Scientist: What is the target, and where does the binder sit?

Colleague: It is a universal stress family protein from Mycobacterium, possibly just one domain. The site spans helices, strands and the loops beside them. All structures and outcomes here are computed, so experiments could tell a different story.

Scientist: The target sequence is: MSVVVGYLAGRVGPSALQLAVRMARTLNTSLRVATIVPKPWLPGSLTQPDYEQWADELAADSAAEAQRYLRKVSDGVEVSYLHHEHRSVSGGLIEVVEEAHAEMLVLGSFPSGRRARVLIGSTADWLLHSSPVPVAISLASTTPTPAG

The starting design, a 93-residue minibinder, is: MSRRPKIRIYEIGAPGEEVSEEERRRRLRETIRRVAEEGGLVVIPLPYYTPDGRRLRELLVFAGYDPSDETIREAAEIIRRWRREVEELRRRR

This is the structural model for those sequences.
Amino acid sequence: MSVVVGYLAGRVGPSALQLAVRMARTLNTSLRVATIVPKPWLPGSLTQPDYEQWADELAADSAAEAQRYLRKVSDGVEVSYLHHEHRSVSGGLIEVVEEAHAEMLVLGSFPSGRRARVLIGSTADWLLHSSPVPVAISLASTTPTPAG
Amino acid sequence: MSRRPKIRIYEIGAPGEEVSEEERRRRLRETIRRVAEEGGLVVIPLPYYTPDGRRLRELLVFAGYDPSDETIREAAEIIRRWRREVEELRRRR
Repeated sequence: MSVVVGYLAGRVGPSALQLAVRMARTLNTSLRVATIVPKPWLPGSLTQPDYEQWADELAADSAAEAQRYLRKVSDGVEVSYLHHEHRSVSGGLIEVVEEAHAEMLVLGSFPSGRRARVLIGSTADWLLHSSPVPVAISLASTTPTPAG
Repeated sequence: MSRRPKIRIYEIGAPGEEVSEEERRRRLRETIRRVAEEGGLVVIPLPYYTPDGRRLRELLVFAGYDPSDETIREAAEIIRRWRREVEELRRRR
């Protein structure tokens, strides 16, 4: 049993990792950090070798970035890192969740331009309606609004 | 004395209400926006089917902004209860 957190360098902040670690510790289970690398169904300019190199770099960057954020906060939680190529991020995460027999899936929120306010992107929206397990979304960049 | 957000369970739709996928997504986005402003935990329905093919409405756990340790413990209890219910449904077939 594990908690799965979706992570992608440059697109997902550290709050999702922090929430996932806290959930895994409380559930007394391991944490899997999953990066879904989109498969190319791309018309146009990408060649297969260029895609493969880009995908490998994205996966390595995502794992390294997540490792840096988790190094000081993952005490007592077994953490593993994986990537999975899939045509859709949501489909790939569901496959990871099923293969891992996960208890829950954790996602980060997608920042909206200059806005710190949280918006749910299409990937998260699909997962909230399709996941076979409970889903938590980390709301990271919202500035607390004072009363009044 | 407002210190930390607590779990708030928001249902997306009344029991028995027929809601299109588009309307569900709109209500979900609005609910998440509200939680981001107020703090708390949103209950987000998971699709789950009984052995006879009926879709069930389920509890979801959605942690908001900087939840307390108590909130995290409550979420874990909801997840474990949900899992037990699903396992019981699978065993009954």

Suppose someone swaps Phe62Leu and Arg80Tyr into the binder. Is that an upgrade?

Colleague: No, a large predicted downgrade. Strand residue Phe62 rests against target Ala136, while helix residue Arg80 hydrogen-bonds to the backbone of target Leu27 and forms a salt bridge with Glu103. The candidate has no reliable placement, and either mutation could be responsible.

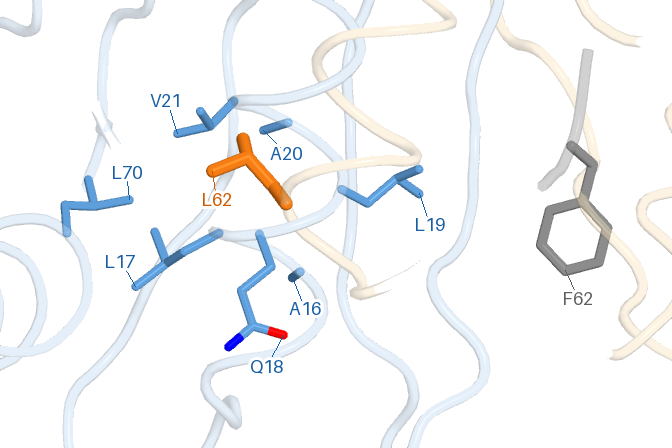
Phe62Leu overlaid near target Leu17, Leu19 and Val21, with the old side chain gray, the new one orange and target residues blue. Only one of the repeated predictions is pictured each time, with dashes for its possible hydrogen bonds; the description keeps to bonds found in a majority of the models.

Scientist: Is binding better after Leu46Tyr with Phe62Ile?

Colleague: Not better; it is predicted to be about unchanged. Strand position 46 goes from grazing target Ser131 and Val133 to grazing Pro132 and Pro134. Ile62 makes no lasting contact, so in this pairing the phenylalanine seems dispensable.

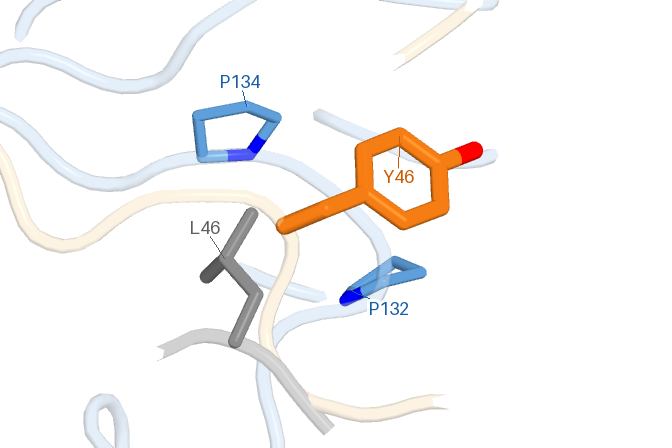
Leu46Tyr beside target Pro132 and Pro134.

Scientist: I'm worried Val61Phe might wreck binding. Should I be?

Colleague: No, the prediction hardly moves. This strand valine only brushes target Val135 and Ala136. Phenylalanine settles against Val135, but binder Arg80 loses its hydrogen bond to target Leu27, perhaps offsetting the gain.

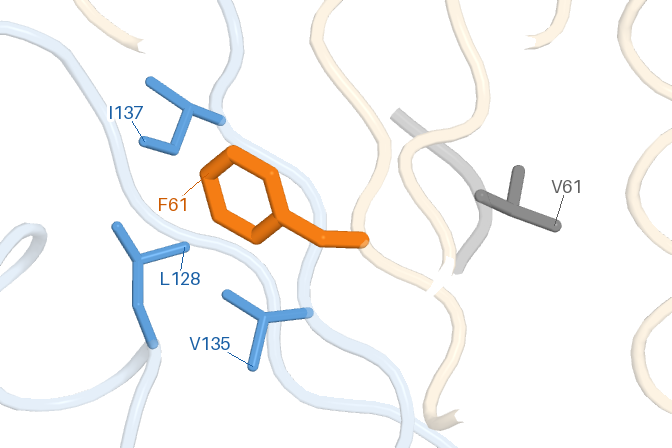
Val61Phe with target Leu128, Val135 and Ile137.

Scientist: Is Val61Lys favourable or unfavourable?

Colleague: Strongly unfavourable in the prediction, with no dependable binding arrangement left. Since valine and phenylalanine both serve, the likely problem is a charge beside the target's nonpolar strand.

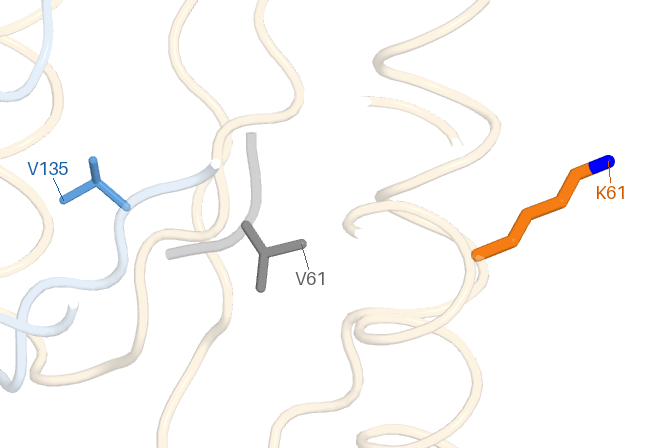
Val61Lys overlaid near target Val135.

Scientist: Would Ile32Leu with Pro47Arg be an upgrade?

Colleague: No, more of a predicted wash. In the binder's first helix, Ile32 skims target Ile120, Leu128 and Leu139, and leucine skims only Ile120. Strand residue Pro47 has no steady partner, whereas arginine meets target His129 and hydrogen-bonds to its backbone, without net benefit.

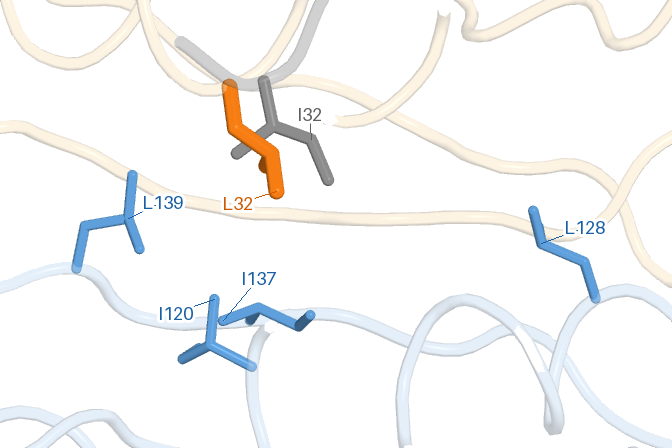
Ile32Leu with target Ile120, Leu128, Ile137 and Leu139.

Scientist: Do Glu37Asn and Ile79Val improve binding, or not?

Colleague: Not in the prediction; it stays level. First-helix position 37 trades contact with target Arg117 for a hydrogen bond to Arg115. In the second helix, Val79 keeps isoleucine's contacts with target Met104 and Pro134 and adds Leu27 and Glu103, so a smaller nonpolar residue appears to fit.

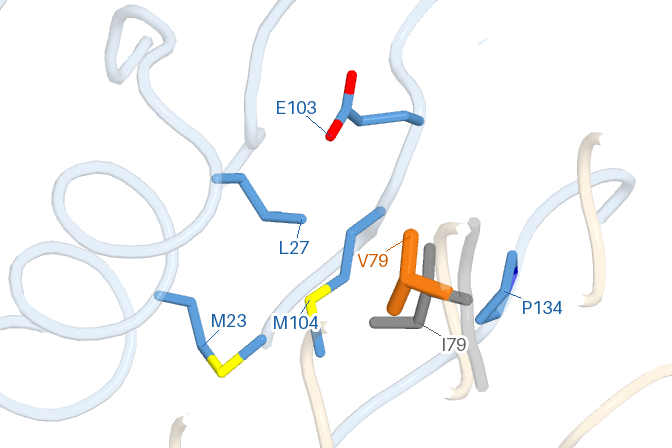
Ile79Val among target Leu27, Glu103, Met104 and Pro134.

Scientist: Should I worry about Ala63Trp?

Colleague: No, it is expected to leave binding alone. This strand alanine lightly touches target Ile137 and Leu139. Tryptophan only grazes Leu139, so its bulk finds little use.

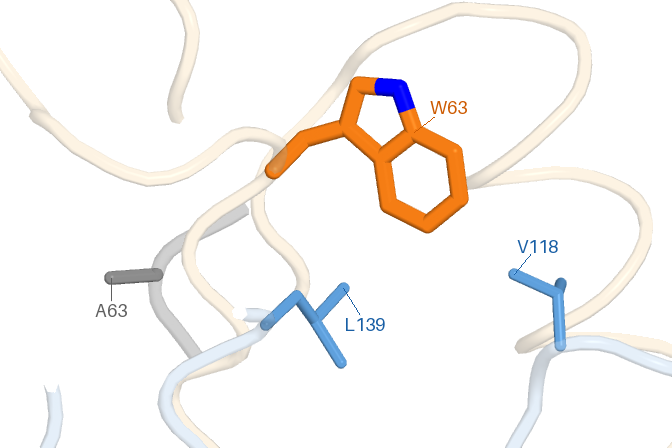
Ala63Trp near target Val118 and Leu139.

Scientist: How would you class Phe62Glu with Arg83Glu?

Colleague: As very unfavourable for predicted binding, with no convincing pose. One puts a charge where Phe62 meets target Ala136. The other reverses a second-helix charge that pairs with target Glu103. Both are plausible causes.

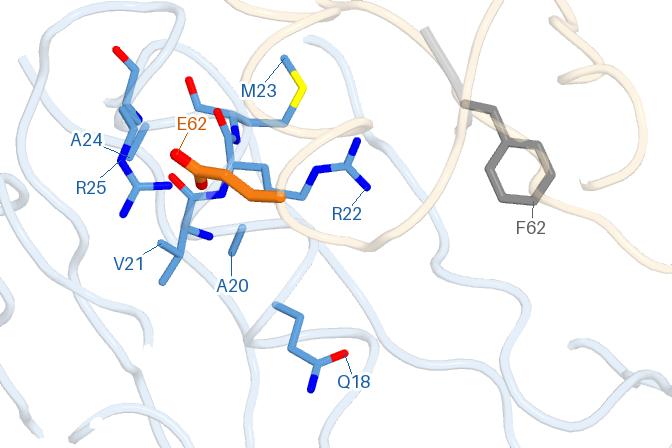
Phe62Glu overlaid near target Gln18, Val21 and Arg22.

Scientist: Suppose someone tries Phe62Ser alone. An upgrade?

Colleague: No, a steep predicted downgrade. The ring that meets target Ala136 is gone, and the binder cannot be placed with confidence. Position 62 probably needs nonpolar bulk, for the interface or the binder's own fold, though the leucine candidate suggests that is no guarantee. The starting design remains the current lead.

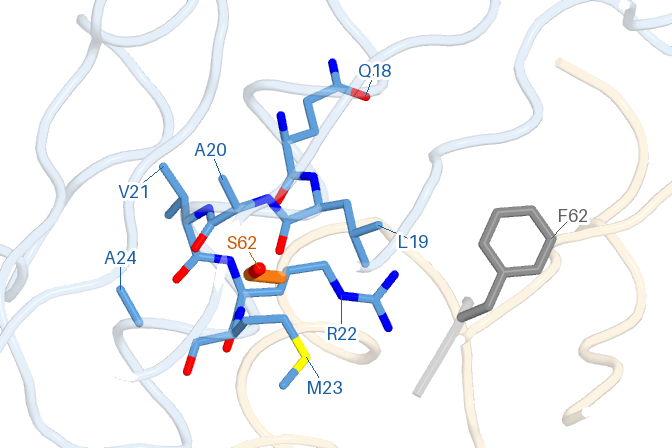
Phe62Ser overlaid near target Leu19, Arg22 and Met23.

Scientist: Is binding better after Leu28Ile and Pro45Val?

Colleague: Better, yes, as predicted, and this becomes the current lead. The pose shifts. First-helix position 28 leaves target Leu128 and just brushes His129. In the strand, Pro45 has no stable contact, but Val45 lies against Leu128 and makes a backbone hydrogen bond with target Val135. Binder Leu41 and Val43 likewise pair with the backbones of target Leu139 and Ile137, and binder Val42 reaches target Leu19.

Proline lacks a backbone NH and disrupts sheets, while valine suits them, so its replacement plausibly lets the strands pair. Neither mutation is tested alone, however.

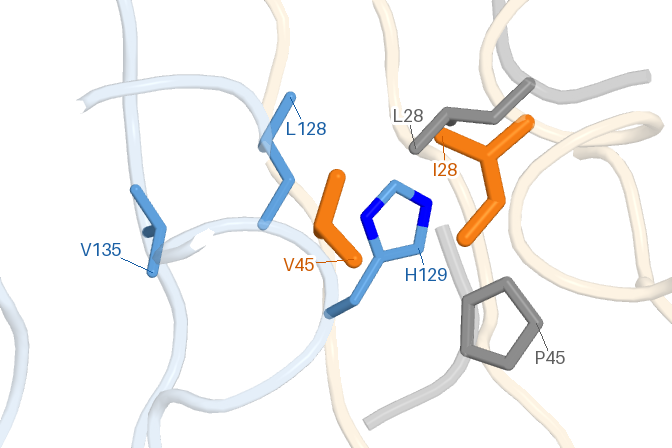
Pro45Val and Leu28Ile with target Leu128, His129 and Val135.

Scientist: Might Arg25Met and Arg55Lys wreck that lead?

Colleague: No, modelled binding stays similar. First-helix Arg25 forms a salt bridge with target Asp125 and touches His129; methionine touches both without the charge. Loop residue Arg55 hydrogen-bonds to the target backbone from Leu128 through Ser131, while lysine keeps only the His129 bond. Those extra polar contacts seem expendable.

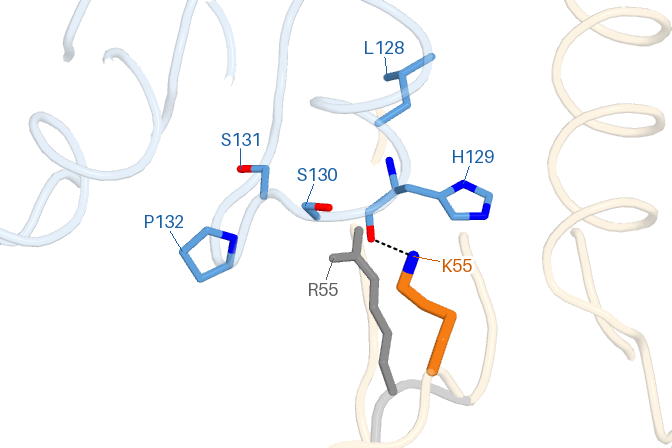
Arg55Lys beside target Leu128, His129, Ser130 and Ser131.

Scientist: Is Arg55His with Ser68Tyr favourable or unfavourable?

Colleague: Neither; it looks neutral in the prediction. His55 keeps its contact and backbone bond with target His129 but gives up the neighbours. Loop residue Ser68 hydrogen-bonds through its backbone to target Arg22, and tyrosine loses that link at no evident cost.

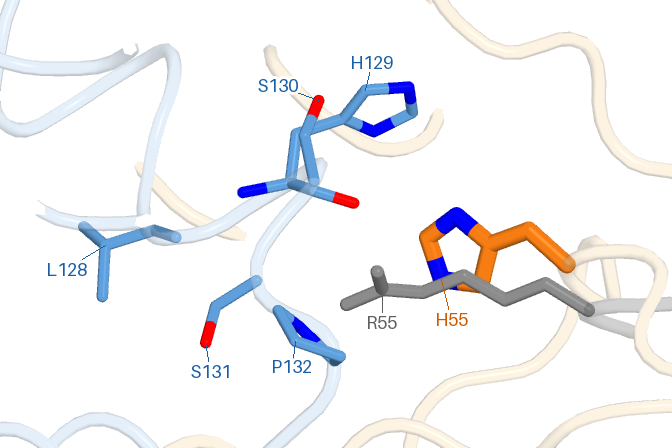
Arg55His beside target His129, Ser130 and Ser131.

Scientist: Would swapping in Ile79Leu be an upgrade?

Colleague: No, a computed wash. This helix position exchanges target Met104 for Leu27 and Pro134. That nonpolar patch seems to accept several aliphatic shapes.

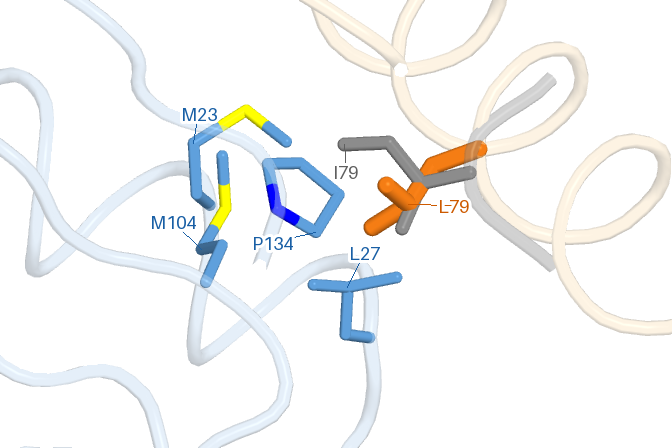
Ile79Leu among target Leu27, Met104 and Pro134.

Scientist: Is binding better after Ile72Lys?

Colleague: No, it is predicted to be worse. Second-helix Ile72 nestles against target Arg22 and Met23, whereas lysine merely grazes Thr26. Binder Pro67 loses its hydrogen bond to Arg22, Asp69 its salt bridge there, and Arg73 its contact with Thr26. Binder Ile28 and Ile79 pick up target Leu128 and Leu27, evidently too little to compensate. A positive charge beside Arg22 probably unsettles this region.

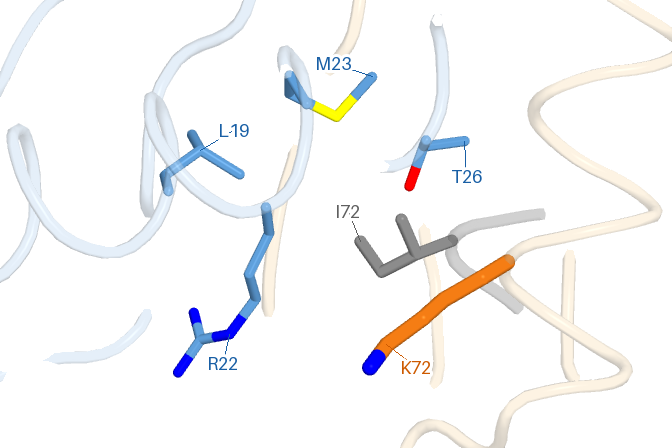
Ile72Lys with target Leu19, Arg22, Met23 and Thr26.

Scientist: Should Arg25Lys worry me?

Colleague: No, predicted binding holds steady. Lysine still touches target His129 but drops the Asp125 salt bridge, and binder Arg55 loses its bond to target Leu128. As with methionine, the bridge appears optional.

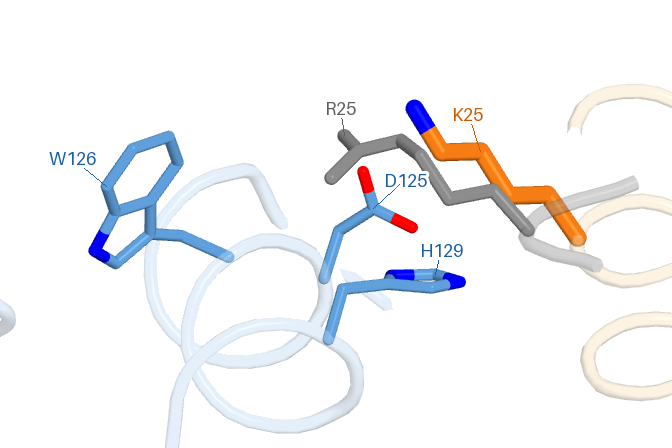
Arg25Lys near target Asp125, Trp126 and His129.

Scientist: Would you call Ile72Leu favourable or unfavourable?

Colleague: Favourable, by prediction, and it joins the current lead. Leucine stays against target Arg22 but leaves Met23, and binder Ala76 loses touch with target Thr26. The contacts don't explain the gain. Leucine's greater preference for helices may contribute.

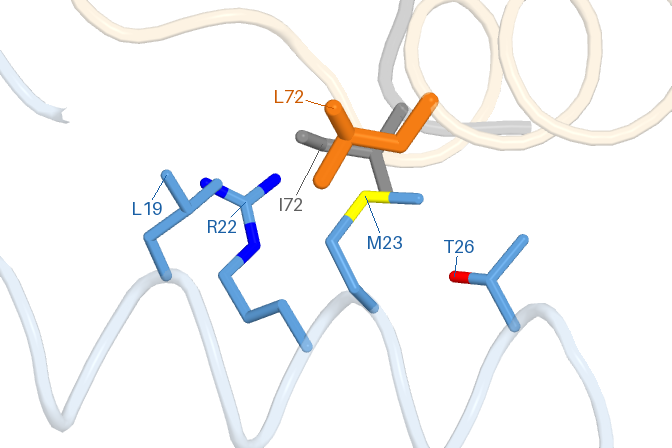
Ile72Leu with target Leu19, Arg22, Met23 and Thr26.

Scientist: Suppose Val45Tyr goes in. Is that an upgrade?

Colleague: No, a predicted downgrade. Tyrosine keeps both the contact with target Leu128 and the backbone bond to Val135. But binder Arg55 loses its side-on contact with target His129 and its bond to Ser131, while binder Arg80 moves from target Thr26 to Leu27. The larger ring may nudge its surroundings out of place.

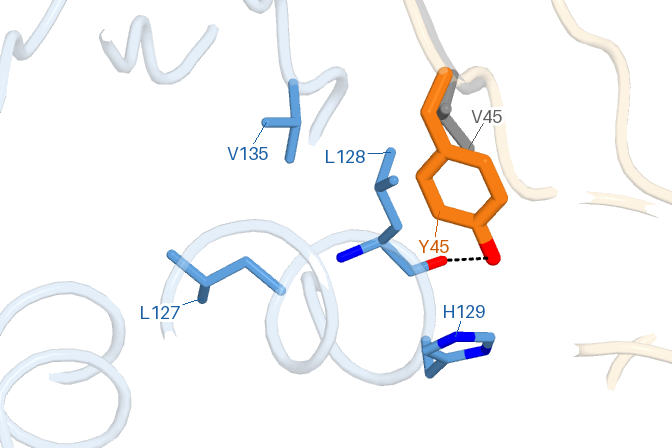
Val45Tyr among target Leu127, Leu128, His129 and Val135.

Scientist: Does Arg73Lys make binding better, or not?

Colleague: Not better; the prediction is essentially unchanged. Either long, positive side chain reaches from the second helix to target Thr26. Binder Ala76 regains contact with that threonine, but the current lead stays.

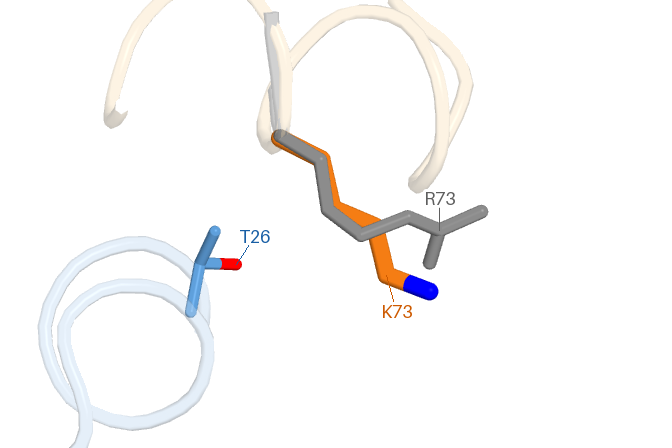
Arg73Lys beside target Thr26.

Scientist: Which design comes out best overall?

Colleague: The one carrying Leu28Ile, Pro45Val and Ile72Leu, predicted to bind far better than the start: MSRRPKIRIYEIGAPGEEVSEEERRRRIRETIRRVAEEGGLVVIVLPYYTPDGRRLRELLVFAGYDPSDETLREAAEIIRRWRREVEELRRRR

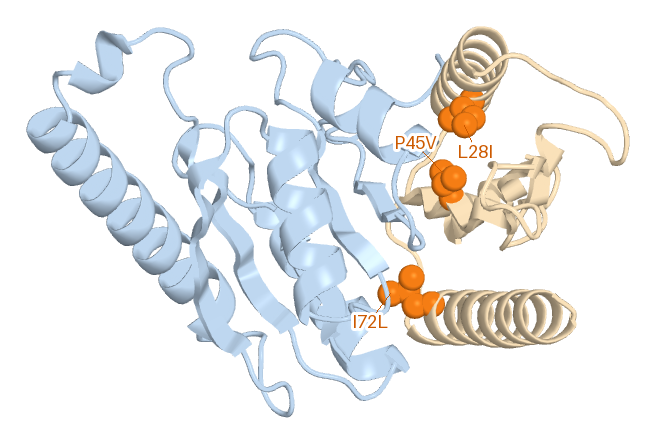
The final complex, with the target pale blue, the binder pale orange and side chains that differ from the start as orange spheres.

Scientist: So what does this target want from a binder?

Colleague: The predictions favour a strand whose residues 41, 43 and 45 pair with the backbones of target Leu139, Ile137 and Val135. Position 45 does best with a compact nonpolar residue, valine, against target Leu128. Alongside, a helix supplies leucine at 72 against target Arg22 and an aliphatic residue at 79 near target Met104. Binder Asp69 and Arg83 form salt bridges with target Arg22 and Glu103, though neither is tested alone. Binder positions 25, 55 and 73 are more forgiving.

The predictions also favour keeping 61 and 62 nonpolar. They argue against lysine at 61 or 72, serine at 62, and tyrosine, or probably proline, at 45.